User: Which surface of this family 2 glycosyl hydrolase does my 93-residue minibinder cover?

Target: MRLPLKPVAQGGERIAEREITETTELCLPSGKLNPAAVGWTRTALHRTGLAGWGRNKRFEYWSIVTPTSIVTMNISHHDYRANVSVTYLDRATYGEIVQGGNTWLPGHGGMRDETNREPMESSRKDVLVRMTPRGVNTVLHAESPRISVDLRIIGEPDHESMGVVVPWSERAFQYTKKDNCLRAQGVVIVDGVTHRIEPDESYAVHDRGRGRWPYFTFWNWGAGNGLSADGREIGLQFGGKWTDGTPSTENWLRVDGRLHKISSHLDWRYDPTQWLRPWTLTGPGVEVTFTPEHHTRHLFDRWIVKSRGDTCFGHYAGRITLESGEVVEFANVFGHVEEVERRW

Starting binder: GTTTVIDDVDPDAADMFDRIVAAMEAAGPTDIKARARRLPDGETPRLAFSWESLDERILLMFELPDGSDDEIVRANKPIETEEDRALADEALR

Co-folded model of the target and the binder:
Amino acid sequence: MRLPLKPVAQGGERIAEREITETTELCLPSGKLNPAAVGWTRTALHRTGLAGWGRNKRFEYWSIVTPTSIVTMNISHHDYRANVSVTYLDRATYGEIVQGGNTWLPGHGGMRDETNREPMESSRKDVLVRMTPRGVNTVLHAESPRISVDLRIIGEPDHESMGVVVPWSERAFQYTKKDNCLRAQGVVIVDGVTHRIEPDESYAVHDRGRGRWPYFTFWNWGAGNGLSADGREIGLQFGGKWTDGTPSTENWLRVDGRLHKISSHLDWRYDPTQWLRPWTLTGPGVEVTFTPEHHTRHLFDRWIVKSRGDTCFGHYAGRITLESGEVVEFANVFGHVEEVERRW
Amino acid sequence: GTTTVIDDVDPDAADMFDRIVAAMEAAGPTDIKARARRLPDGETPRLAFSWESLDERILLMFELPDGSDDEIVRANKPIETEEDRALADEALR
């Protein structure tokens, strides 16, 4: 697959998706996509072994938001190259610190196809990131010259999170697991300044992927955590572009801990020449506006026109109609939206 | 088998090339063909690799314009068309 994925379905289209409720292998014994794996889950039910070499993509990404700070941690591995990073964004000044980089050839034996009960760890020079599952909790640790992280991500029994498999072909596909509304406790130190993170004022988002990607990818992603108009905790998860034209979406809403899948491709409208104008996301049962407050651009792997990410931070407002017919309204849910173009 | 050709590249690029070939040999790719050389500008190393994996032939090709840590990926794809085969043949000849 050498060209950008061409969406054959534009946003605003309802599709039929299959909920998977039993453990399922991502790949057939041959290494090709298992057709039975195509669908979505409420818990981690995919066994994510990959085969082959050279085009596999593995990543683990965490974002922790507090009233003052946004902290992110990433480890990824695509056979010939690995990446590790930790970032800090000051929400008052929008000052950003990025630590990390690429390693040619994987020396970090803790990044595997399958999730396991051991730490996932990656390092490059003076940057180290470790992610350690502990029951329903996850321990996050990072060391770098300017940022250190020691956080416990607090899970709950029966906490749901969405897994989904997006097929492009029998040899190009992605499993992703999206989680939100997690709480964090611990310490982040930035340039010697201690930031204490408390559960009642923090939200964490987890994004995990395992798959084989085409050379060119282009996507939208949005996430947010907060309260509905009637005071229930909600988590927002939206995606676009890379899933358009496939039988899968990554759209879902958490309401009071329960996952509500949104089986509609969304129409994302925004102006890439004026990032701070409102973005709208619309589709069957979805009417959402994102009002940007800050825009940042990252050139991933420091490559010019080959990799670009544009992220806006701000607030979501709108309404989502659940499959039950219930309407969930919200007016002030902090989060982000992004547009990313990546070549690899 | 593994076939490699290294033409007049910096020691760091040669080291990266050798490490990638070794990683392939350890990880299951077969019939590896690889070449490192300078582009016509005389400065930029290009590393090219092809191999068999999962019943397909894959081409990986990248350039190192600012040193070994700053690469441009020119291809990472199955060889499927006559144009793909011609590109791979030229890059690896």

Expert: It covers a patch of loops and strands where the target's aromatic Trp53, Tyr80, Trp104, Tyr215 and Trp303 lie among basic residues such as Arg55, Arg124 and Arg171. All structures and binding changes here come from computation, not measurement.

User: True or false: Arg19Val would boost the binder's predicted affinity.

Expert: False; predicted affinity drops sharply. In the binder's first helix, Arg19 rests against the target's Leu105, and with valine no reliable bound arrangement emerges. Valine's shorter reach and poor fit to helices could both contribute.

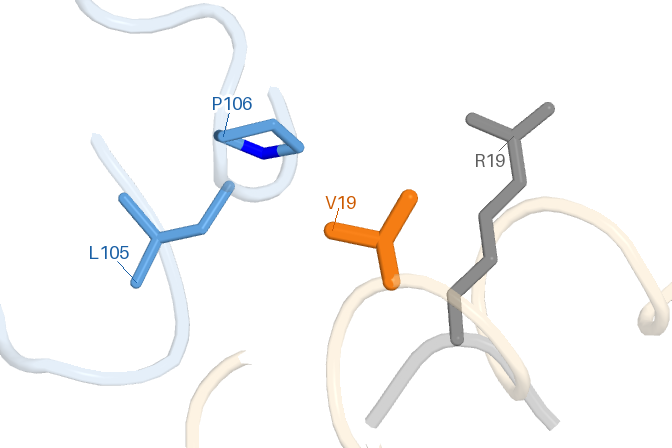
Arg19Val near the target's Leu105 and Pro106, with the old side chain gray, the new one orange and target residues blue. Only one of the repeated predictions is pictured each time, with dashes for its possible hydrogen bonds; a bond that most other predictions lack is treated as absent in the text.

User: Does the Ala27Leu + Asp70Ser + Arg74Leu candidate still hold onto the target as well as before?

Expert: No, it is predicted to hold on far less well. Originally, the binder's Ala27 sits against the target's Trp53, while Asp70 and Arg74 only graze the target's Arg302 and Tyr215. The candidate cannot be placed with confidence. Leucine might crowd Trp53, but no single mutation can be blamed.

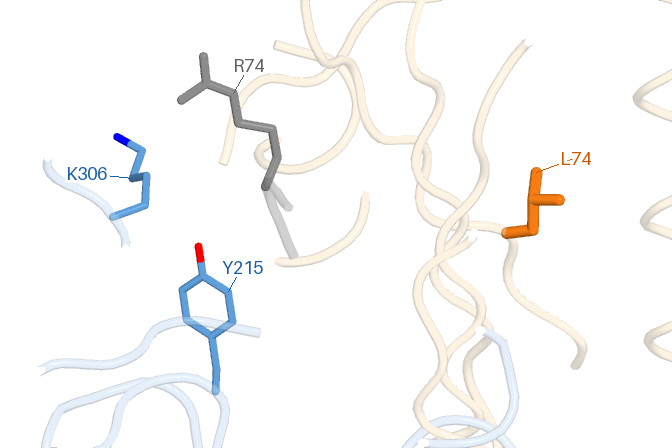
Arg74Leu, overlaid on the earlier pose, near the target's Tyr215 and Lys306.

User: True or false: with Met24Gln + Leu54Glu + Ile72Val, the binder is no longer expected to bind as well as the baseline.

Expert: True, modelled binding is much weaker, with no dependable pose. In the baseline, still the starting design, Met24 meets the target's Trp53, Leu54 its Gly31 and Arg212, and Ile72 its Trp303. Making the first two polar and shortening the third plausibly erodes that packing.

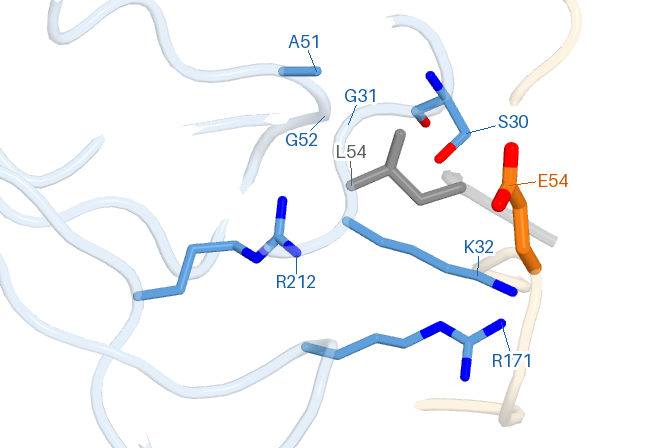
Leu54Glu, overlaid on the earlier pose, near the target's Gly31, Arg171 and Arg212.

User: Does Glu56Val favor binding or disfavor it?

Expert: It disfavors binding in the prediction. Glu56, on the binder's fourth strand, lies against the target's Arg171 and forms a salt bridge with it. Valine cannot pair with that charge, which may explain why no convincing complex appears.

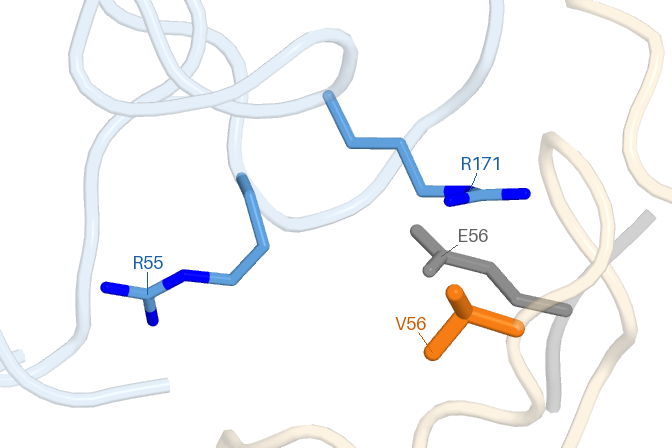
Glu56Val beside the target's Arg55 and Arg171.

User: Is the Glu71Phe candidate predicted to be the better binder here?

Expert: Yes, predicted better, and it becomes the baseline. This binder loop position leans on the target's Trp104 both before and after, but an aromatic ring probably suits the indole better than a carboxylate does. The binder's Asn76 also gains a hydrogen bond to the target's backbone at Trp344.

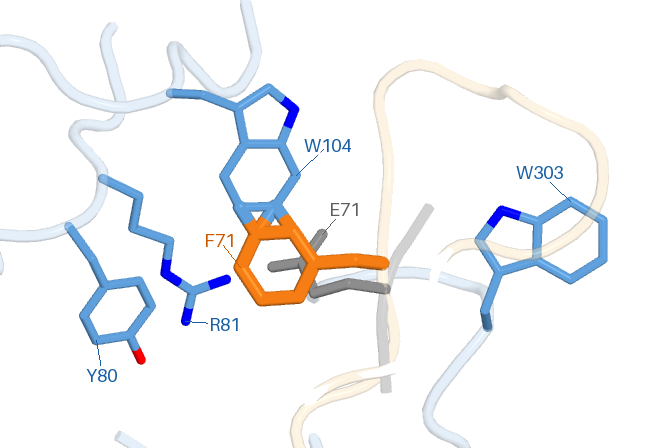
Glu71Phe among the target's Tyr80, Arg81, Trp104 and Trp303.

User: True or false: Asp69Thr + Phe71Val + Ile72Val would raise the computed affinity.

Expert: False; computed affinity falls steeply. The binder's Asp69 gives up salt bridges to the target's Arg124 and Lys125, position 71 moves from the target's Trp104 to Trp303, and position 72 loses its faint touch on Trp303. The whole binder shifts, perhaps because its loop sheds charge pairing and bulk together.

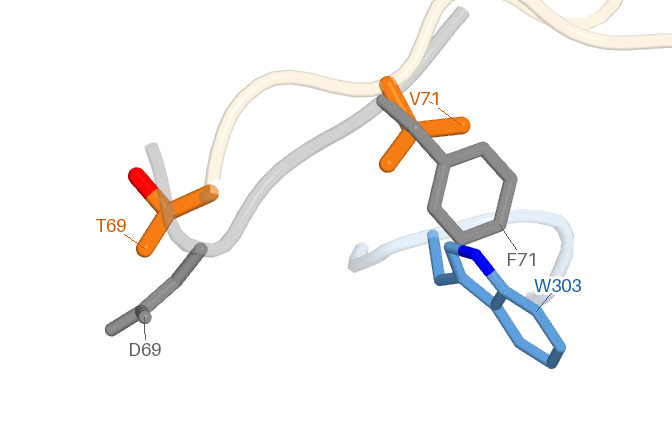
Phe71Val and Asp69Thr with the target's Trp303, the old binder overlaid on the new pose.

User: Does Asp55Gly + Met61Val + Phe71Pro hold on as well as the baseline?

Expert: No, its predicted hold is weaker. Glycine removes the salt bridge from the binder's Asp55 to the target's Lys32, while binder position 61 has no steady contact either way. Pro71 keeps the packing on the target's Trp104 and adds a backbone hydrogen bond to its Arg302. These contacts do not single out a cause.

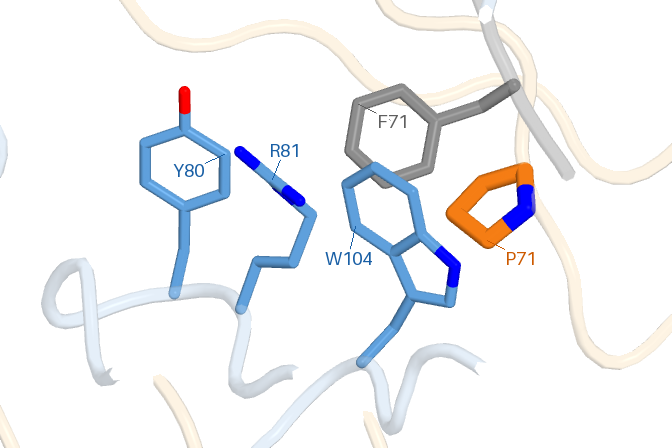
Phe71Pro near the target's Tyr80, Arg81 and Trp104.

User: True or false: with Asp55Gly + Phe71Pro + Arg74Leu, predicted binding falls short of the baseline.

Expert: False; it is predicted to bind far better, and all three mutations carry forward. On the binder's fifth strand, position 74 trades a backbone hydrogen bond to the target's Tyr215 for leucine packing on its Trp303. Pro71 stays on the target's Trp104, Gly55 forgoes the salt bridge, and the binder's Ser53 gains a hydrogen bond to the target's Trp53 backbone.

This differs from the previous candidate only in having Leu74 and keeping Met61, so either or both may matter. Arg74Leu also appears in an earlier, much weaker candidate, so it guarantees nothing by itself.

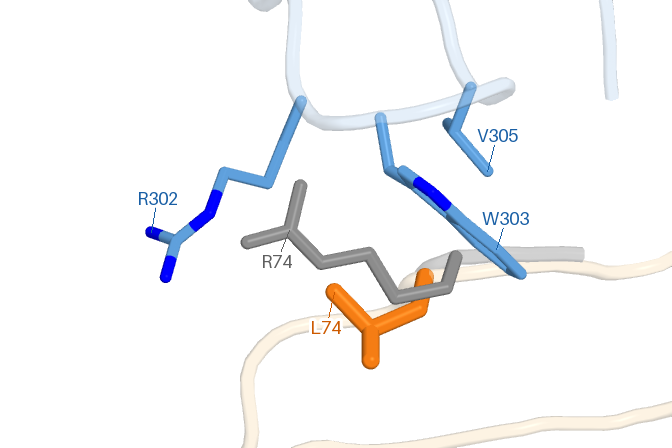
Arg74Leu near the target's Arg302, Trp303 and Val305, the old binder overlaid on the new pose.

User: Does Arg19Phe help binding or hinder it?

Expert: It strongly hinders predicted binding, leaving no trustworthy pose. The binder's Arg19 lies along the target's Leu105. Since neither valine nor phenylalanine replaces it successfully, its flexible reach or its charge may matter more than hydrophobicity.

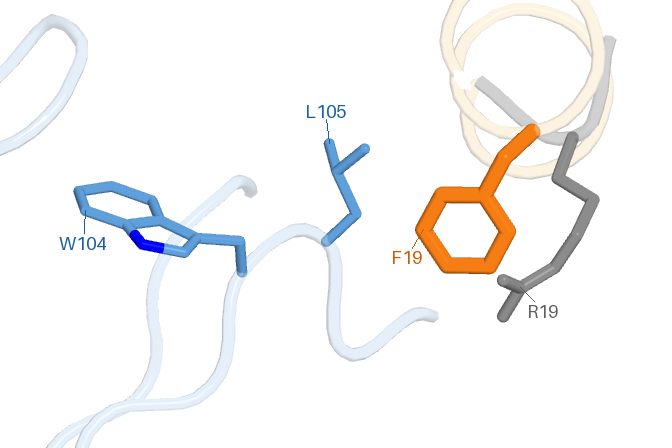
Arg19Phe beside the target's Trp104 and Leu105.

User: Is Trp51Leu + Ile58Trp + Leu74Glu predicted to make a better binder?

Expert: No, predicted far worse, and its placement is uncertain. In the baseline, these strand residues all touch the target: Trp51 at its Trp53 and Gly54, Ile58 at its Arg55, and Leu74 at its Trp303. A lost ring, added bulk and a charge against an aromatic face could each be costly.

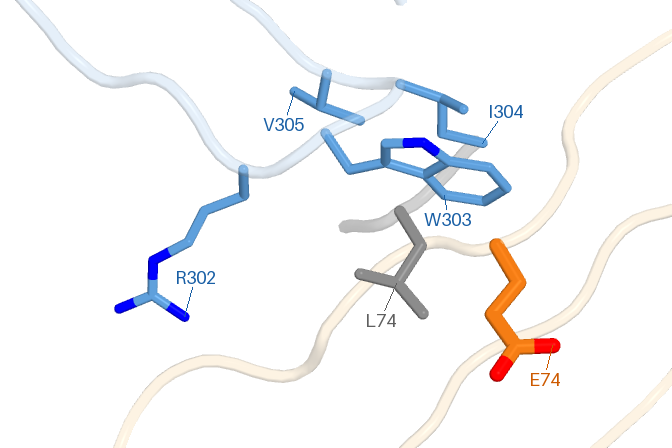
Leu74Glu near the target's Arg302, Trp303, Ile304 and Val305.

User: True or false: Lys77Gln would boost the modelled affinity.

Expert: False; modelled affinity goes down a long way. Lys77, on the binder's fifth strand, lies against the target's Tyr215, whereas glutamine finds no lasting partner. Lysine's long, positively charged side chain may suit that ring. Other contacts rearrange too, with the binder's Ile58 and Met61 leaving the target's Arg55 and Trp303.

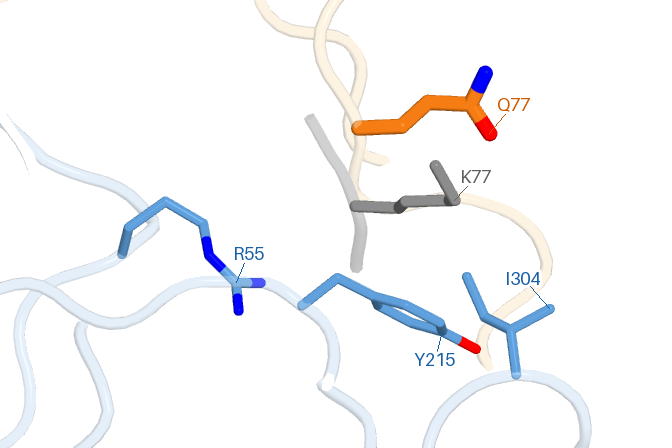
Lys77Gln among the target's Arg55, Tyr215 and Ile304.

User: Does the Trp51Phe candidate still hold onto the target as well as before?

Expert: Yes, and it is predicted to hold even better, making it the new baseline. Phenylalanine loses the hydrogen bond to the target's Trp53 backbone but still covers Trp53 and Gly54. The smaller ring may let the binder settle differently: its Leu60 reaches the target's Trp53, its Asp70 pairs with Arg124, and its Leu74 forms a backbone hydrogen bond with Ile304, although its Glu56 and Asp69 lose some contacts.

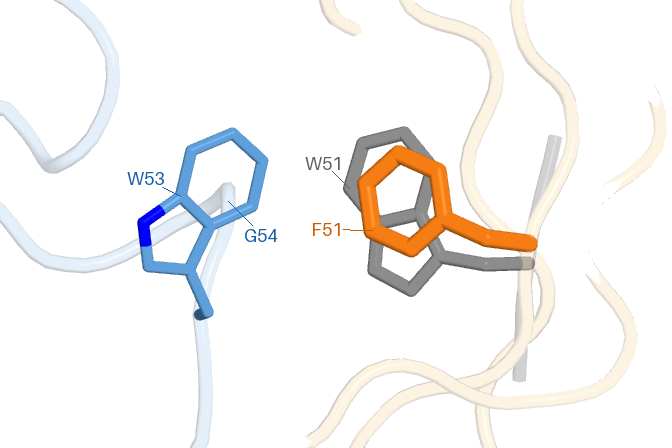
Trp51Phe beside the target's Trp53 and Gly54.

User: True or false: with Leu74Val, the binder is no longer predicted to match the baseline.

Expert: False; it is expected to bind about as well, and the baseline keeps leucine. Valine preserves both the packing on the target's Trp303 and the backbone bond to its Ile304, suggesting that either aliphatic side chain serves.

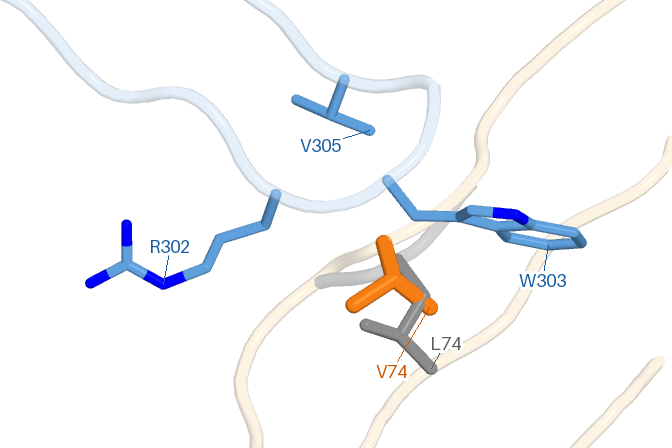
Leu74Val near the target's Arg302, Trp303 and Val305.

User: Does Ile20Leu + Phe62Glu + Asp70Ile favor binding or disfavor it?

Expert: It is predicted to disfavor it. The binder's Phe62 nestles against the target's Tyr80 and Trp104, while glutamate merely brushes Tyr80. Binder position 70 swaps its salt bridge with the target's Arg124 for packing on Asn102 and Thr103, and position 20 moves from the target's Leu105 to Trp53 and Trp104. Losing the aromatic ring is a plausible cause, though it is not tested alone.

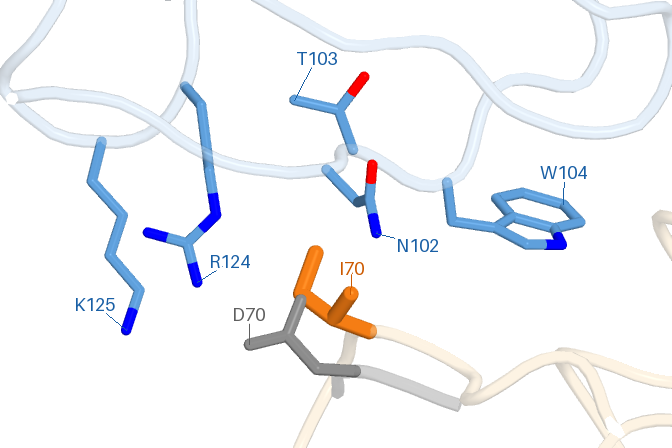
Asp70Ile near the target's Asn102, Thr103 and Arg124.

User: Which design is best overall, and what does this target want from a binder?

Expert: The best carries Trp51Phe + Asp55Gly + Glu71Pro + Arg74Leu and is predicted to bind far better than the start, with a confidently modelled interface.

Final binder: GTTTVIDDVDPDAADMFDRIVAAMEAAGPTDIKARARRLPDGETPRLAFSFESLGERILLMFELPDGSDDPIVLANKPIETEEDRALADEALR

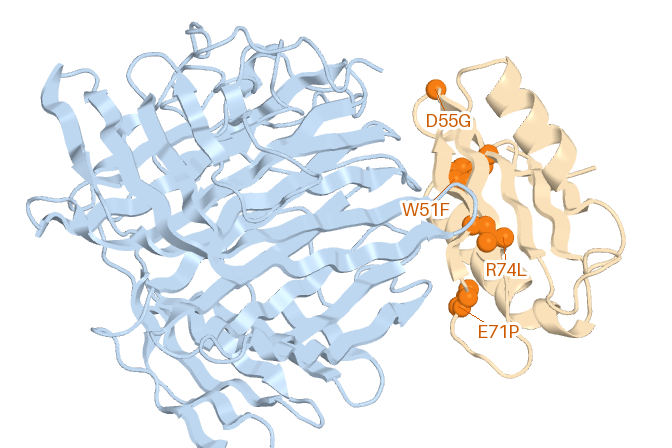
The final complex, with the target pale blue, the binder pale orange and side chains that differ from the start as orange spheres.

The predictions favor hydrophobic cover for the target's aromatic residues. On the binder, that means phenylalanine over tryptophan at 51, facing the target's Trp53, and leucine or valine at 74, facing its Trp303. At 71, facing the target's Trp104, phenylalanine beats glutamate, and proline works alongside Gly55 and Leu74.

Single mutations support keeping the binder's Lys77 against the target's Tyr215. They also support Arg19 and Glu56, although neither is a main contact in the final model. Combined mutations suggest, less firmly, keeping the binder's Asp69 and Asp70 near the target's Arg124, and avoiding polar or acidic replacements for the binder's Met24, Leu54, Phe62 and Leu74.